# Minibinder design against a Rhizobiaceae DUF982 protein

The target was a DUF982 domain-containing protein from Rhizobiaceae.

Target sequence: MASVITILFSSRWRRSVNVGTDDLLSLQIRGPADAIRHMRENFRCKSGPTYWHAFELCHAAVRGELQTEFARAPFVAACAEDDAVARGG

Starting binder: MKELSTLKRKLRLYKGDKPLDKIVDVTAKVYEDGDKILVELTAYGKSVTLVFENMDEAEFYLELIGQSLKNDGFIQKTSESQLKKLFKNV

The two are predicted to dock like this:
């Protein structure tokens, strides 16, 4: 009995997330896979429970263990926290 | 089905950003099967097959789990929880 996991990189949220501090320079994050890449490549603070919660849920979504839409709010929260770090610094 | 590469690496396990005093041996065999890319991961005495739409997706996911095709470093890191979840139902 073989275990096979289809990785769902093409999954998208109904509404993209715009990230960045300037609407004219923001990036559009379209789904959990884009979110993982953005968190890995662009976050200034890659630590804390909000960051790792979003990381874990976006990974679960790409593995098909969590409905894709459920990873959006955790990612938005991580973005808000990362933005607050930039402003508070 | 055509085998493209085999990667055998030691990965340091992490919990969040904390390194754990644990290293796991992970083998990743990469195959082309029609229009799809398959990756057979072996760890914890178990195997799982990951299916990707193309090589770019497979490379990105392998990088996320410490099996980067581009990185020839000796010891790489991976999340213990995410790696174990891949083998949860095996």
């Amino acid at each position: 009995m073989a275990s096979v996991i289809t990785i769902l990189f093409s999954s998208r949220w109904r509404r993209s997330v715009n990230v960045g501090t300037d609407d004219l320079l923001s990036l559009q994050i379209r789904g959990p896979a884009d979110a993982i890449r953005h968190m890995r490549e662009n976050f200034r603070c890659k630590s804390g429970p909000t960051y790792w919660h979003a990381f874990e849920l976006c990974h679960a979504a790409v593995r098909g263990e969590l409905q894709t839409e459920f990873a959006r709010a955790p990612f938005v929260a991580a973005c808000a926290e990362d933005d607050a770090v930039a402003r508070g610094g | 089905m055509k085998e493209l590469s085999t990667l055998k690496r030691k990965l340091r396990l992490y919990k969040g950003d904390k390194p754990l005093d644990k290293i796991v041996d992970v083998t990743a065999k990469v195959y082309e099967d029609g229009d799809k890319i398959l990756v057979e991961l072996t760890a914890y005495g178990k195997s799982v097959t990951l299916v990707f739409e193309n090589m770019d997706e497979a490379e990105f996911y392998l990088e996320l789990i410490g099996q980067s095709l581009k990185n020839d470093g000796f010891i790489q890191k991976t999340s213990e929880s995410q790696l174990k979840k891949l083998f949860k139902n095996v």

All structures, and every judgment that a swap strengthened, weakened or preserved binding, came from computation rather than measurement.

## Strand 4 and the neighboring helices

The first candidate, V51I, left predicted binding about level with the starting design, which remained the running best. This strand 4 position kept its backbone hydrogen bonds to target I5 and I7. The extra methyl group reached target V4, to no evident benefit.

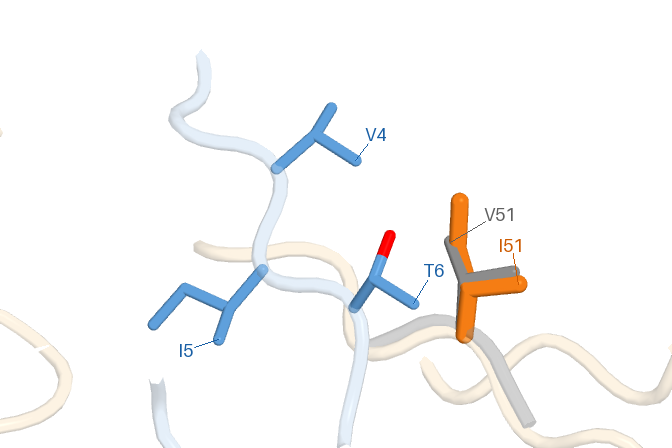
V51I beside target V4, I5 and T6, with the old side chain gray, the new one orange and target residues blue. In every panel, a dashed line is a polar contact in that particular model; a bond that most other predictions lack is treated as absent in the text.

E63D with K85N was favored by the calculation and became the running best. On helix 1, the shorter D63 kept the salt bridge to target R40 but gave up the packing and backbone hydrogen bond. On helix 2, K85 had sat against the likewise positive target R63, which neutral N85 only grazed. Relief of that repulsion may have helped, though neither swap was tested alone.

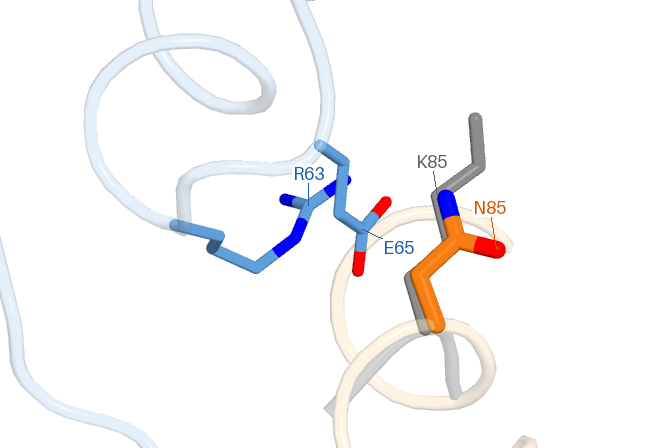
K85N with target R63 and E65.

Next came E57Q and F60Y, together computed to be favorable and carried forward. Both helix 1 positions stayed against target F9 and gained a hydrogen bond: Q57 to target S10, and Y60 to target E41. Amide and hydroxyl groups can donate hydrogen bonds, which the old side chains could not readily do.

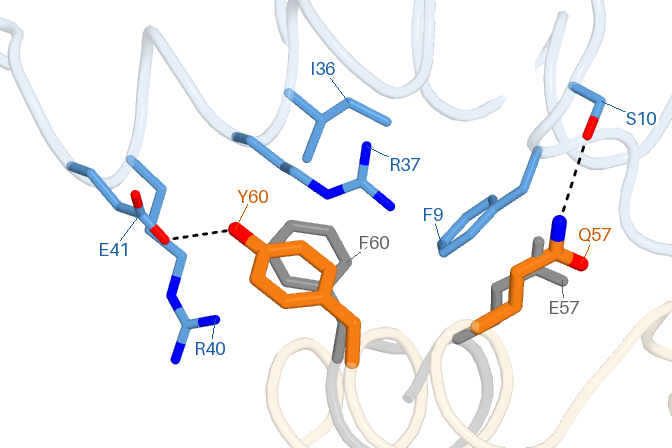
F60Y and E57Q with target F9, S10, I36, R37, R40 and E41.

## Along the paired strands

F52Y with N89P was strongly disfavored and was dropped. No reliable binding mode emerged. Binder F52 had rested on target I7, where a hydroxyl might be hard to accommodate. N89, in a loop, had no lasting target contact, but proline could have strained the binder's backbone.

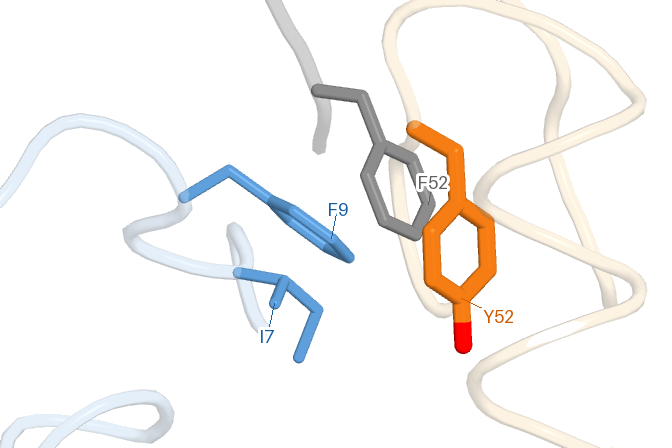
F52Y with target I7 and F9.

For T49R and L86F, the calculation was also very unfavorable, so the running best stood. R49 kept the backbone pairing with target S3 and I5 and added contact with target V4. On helix 2, F86 lay against target R63 as leucine had. Both side chains were bulkier, but the contacts did not explain the loss.

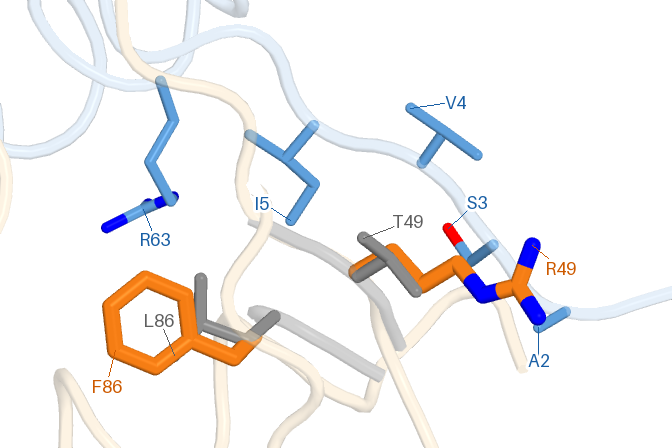
T49R and L86F with target A2, S3, V4, I5 and R63.

Combining V51E and F52G was computed to be highly unfavorable, and the pair was discarded. The complex could not be modelled with confidence. Glycine removed the ring that had covered target I7, and both replacements favor strands less than the originals, so the pairing with the target may have been undermined.

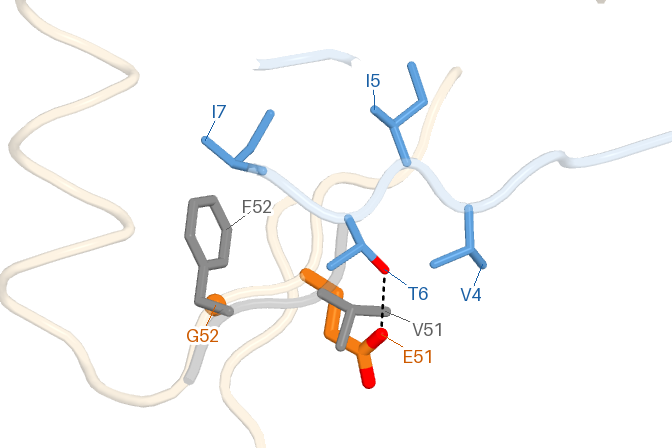
V51E and F52G with target V4, I5, T6 and I7.

The calculation favored S5A with T49S, making this candidate the running best. Binder position 5, on strand 1, had no stable target contact before or after. S49 kept the backbone bonds to target S3 and I5 and now touched target V4. That contact alone was a doubtful explanation, since I51 and R49 had also made it.

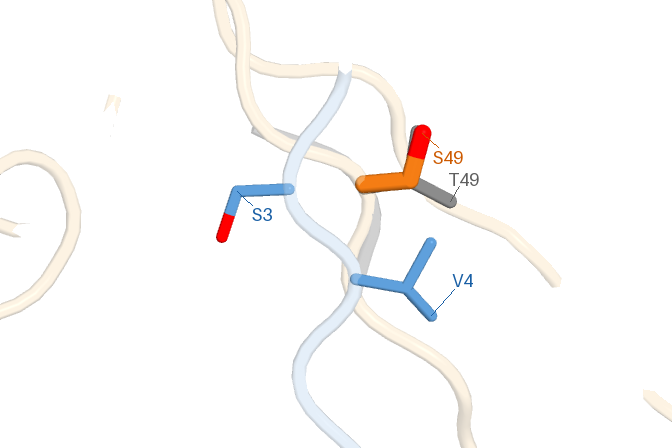
T49S with target S3 and V4.

## Helix 1 and its surroundings

F52M with L64F was disfavored and set aside. M52 still met target I7, while F64 kept leucine's contacts with target I36 and R40 and extended to H59. Flexible methionine may have supported the strand less well, or the new ring may have fitted poorly on helix 1.

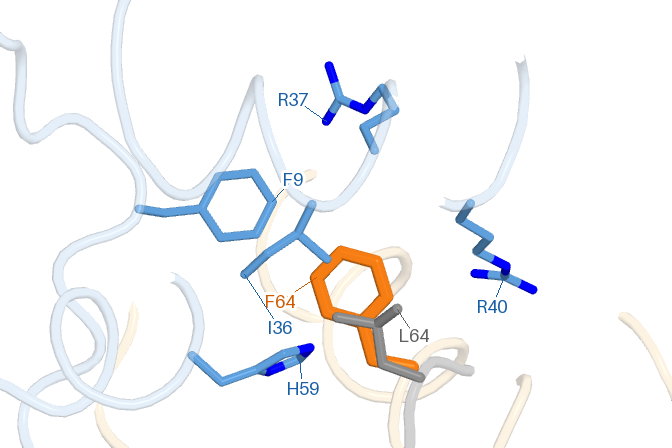
L64F with target F9, I36, R37, R40 and H59.

Q57E, a return to the starting residue, was computed to be very unfavorable, and Q57 stayed. Glutamate still lay on target F9 but lost the hydrogen bond to target S10. The bonds from binder E53 to target S10 and from binder Y60 to target E41 also vanished. The neutral amide therefore seemed to support a wider polar network.

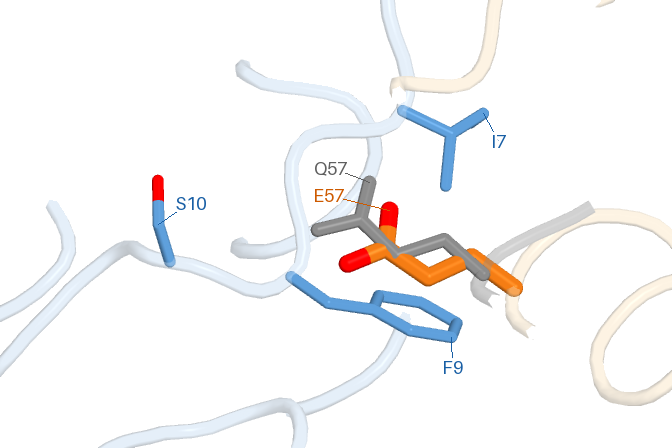
Q57E with target I7, F9 and S10.

The candidate carrying V48P and Y61F was heavily disfavored and not kept. Binder V48 had nestled against target S3 and I5, whereas proline, a poor strand residue, only brushed S3. F61 retained tyrosine's contacts with target I7 and F9. Elsewhere, binder S49 lost touch with target V4, and binder Y60 lost its bond to target E41.

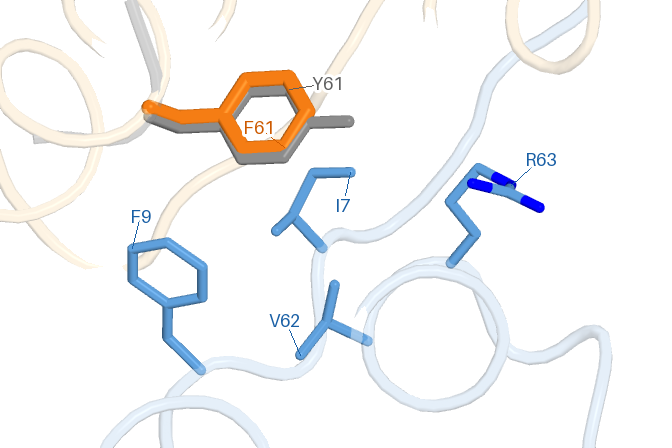
Y61F with target I7, F9, V62 and R63.

With D17L, the calculation was essentially indifferent, and the running best was unchanged. The loop aspartate had only skimmed target S47 and W52. Leucine settled against W52, but this hydrophobic contact brought no predicted gain.

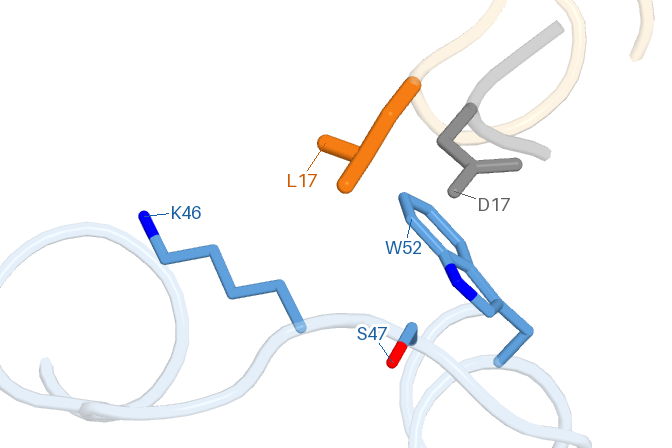
D17L with target K46, S47 and W52.

Q57V together with N85Y was computed to be strongly unfavorable and went no further. Valine still touched target F9 but could not hydrogen-bond to target S10, echoing the loss with glutamate. Y85 leaned on target R63 as N85 had by then, while binder L50 and L86 lost contact with target I7 and R63, respectively. Either swap could have been responsible.

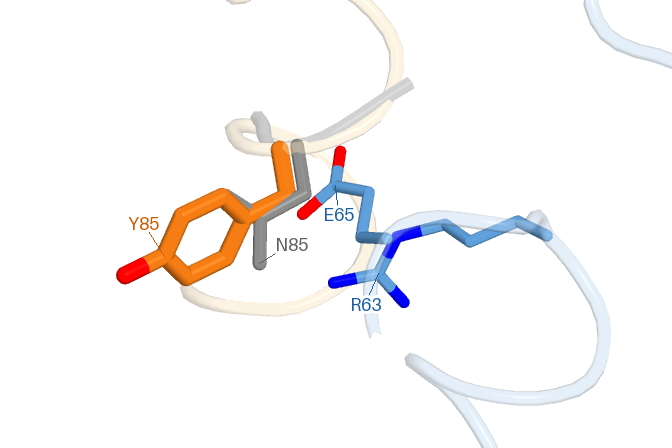
N85Y with target R63 and E65.

Y61F by itself was strongly disfavored, so tyrosine was retained. This swap could thus account for the earlier result with V48P. The ring still met target I7 and F9, but binder Y60 again lost its bond to target E41. The Y61 hydroxyl had no steady hydrogen bond to the target in the running best, so its role may have been indirect, perhaps in positioning helix 1.

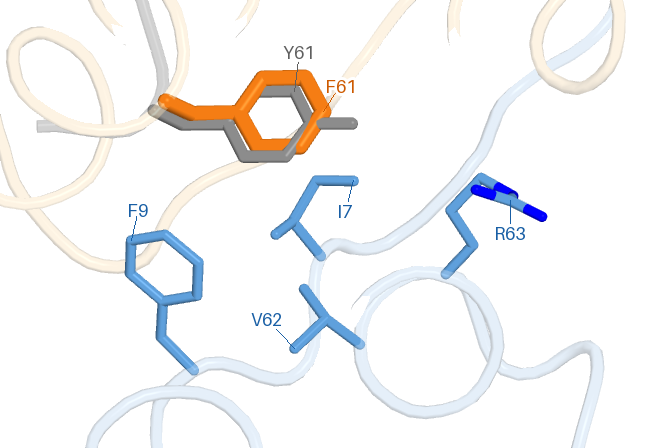
Y61F with target I7, F9, V62 and R63.

The calculation disfavored E53D with L64I, and neither was adopted. D53, in a loop, kept the hydrogen bond to target S10. I64 still touched target R40 but no longer I36. Isoleucine branches closer to the backbone and may have fitted this spot less well, although the shorter acid could also have contributed.

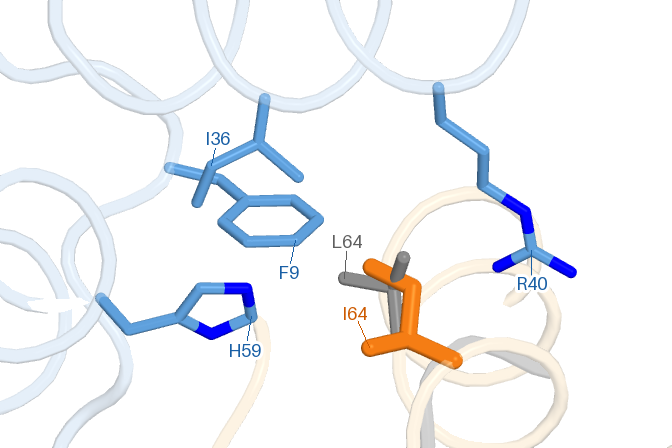
L64I with target F9, I36, R40 and H59.

S49V plus L64Y was computed to be very unfavorable, leaving the running best in place. V49 preserved the backbone pairing but lost contact with target V4. Y64 left target I36 and R40 for F55 and H59, hydrogen-bonding to the histidine. The new bond may not have repaid the loss of leucine's packing.

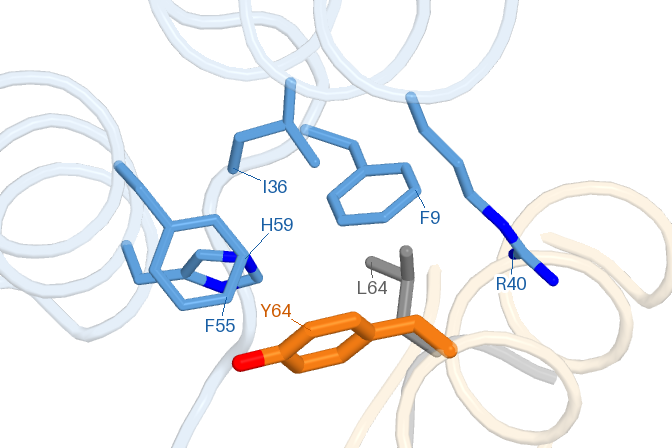
L64Y with target F9, I36, R40, F55 and H59.

## The loop at position 17 and helix 2

D17N was favored by the calculation and became the running best. Where aspartate had made only glancing contacts, asparagine hydrogen-bonded to the backbone of target K46. Leucine had also removed the charge without helping, so the gain probably came from this bond.

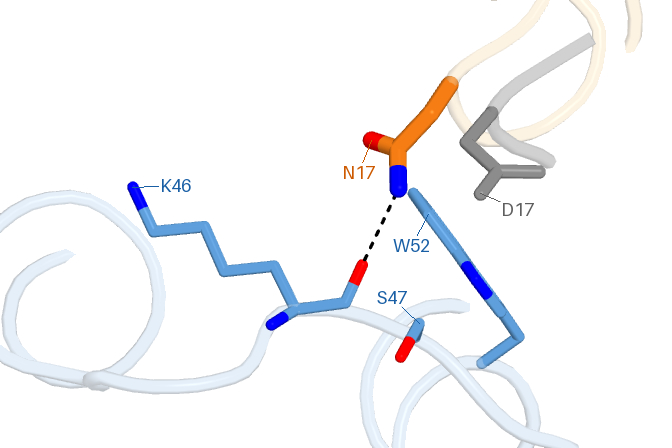
D17N with target K46, S47 and W52.

L86I made no clear difference in the calculation and was not carried forward. Leucine had rested on target R63, while isoleucine only grazed R63 and I5, and binder N85 also lost its packing on R63. These contacts appeared to be dispensable.

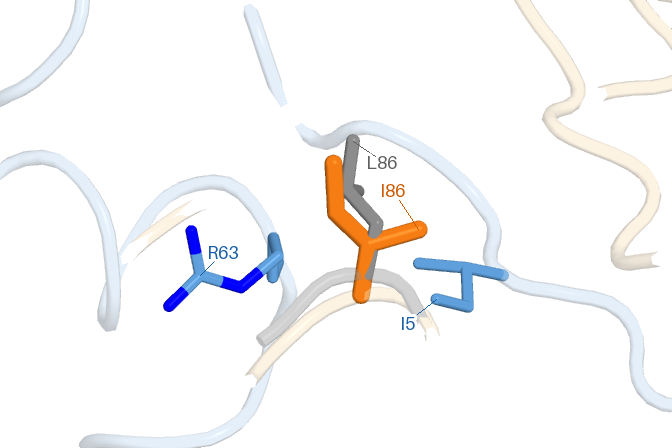
L86I with target I5 and R63.

## What the target wants

The best design overall carried S5A, D17N, T49S, E57Q, F60Y, E63D and K85N. It was strongly favored over the start by the calculation, and its interface was predicted with confidence.

Final binder: MKELATLKRKLRLYKGNKPLDKIVDVTAKVYEDGDKILVELTAYGKSVSLVFENMDQAEYYLDLIGQSLKNDGFIQKTSESQLKNLFKNV

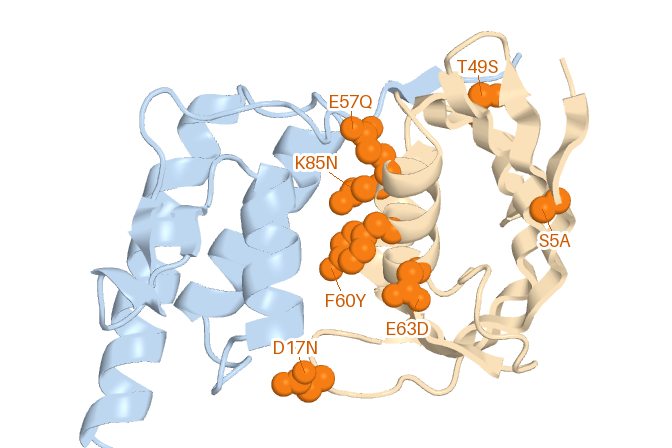
The final complex, with the target pale blue, the binder pale orange and side chains that differ from the start as orange spheres.

The predictions favored an intact strand 4, with binder positions 49 and 51 pairing through their backbones with target S3, I5 and I7. Hydrophobic V48, L50 and F52 covered target I5 and I7. Position 49 did best as a small serine, and position 51 accepted valine or isoleucine.

On helix 1, they favored side chains that combine packing with a polar tip: Q57 for target F9 and S10, Y60 for target F9, R37 and E41, and Y61 over target I7 and F9. Binder D63 supplied an acid for target R40, and L64 an aliphatic fit against target I36 and R40.

Around the edges, the preferred design had binder N17 bonded to the target K46 backbone, binder E53 bonded to target S10, and neutral N85 beside target R63. On helix 2, S81 and Q82 hydrogen-bonded to target E56 and K88 formed a salt bridge with target E65, though none of the three was varied.

The clearest things to avoid, by these predictions, were glutamate at binder position 57 and phenylalanine at 61. Every candidate that replaced F52 or L64, or put proline or glycine in strand 4, was also disfavored, but each carried a second swap, so those warnings were less certain.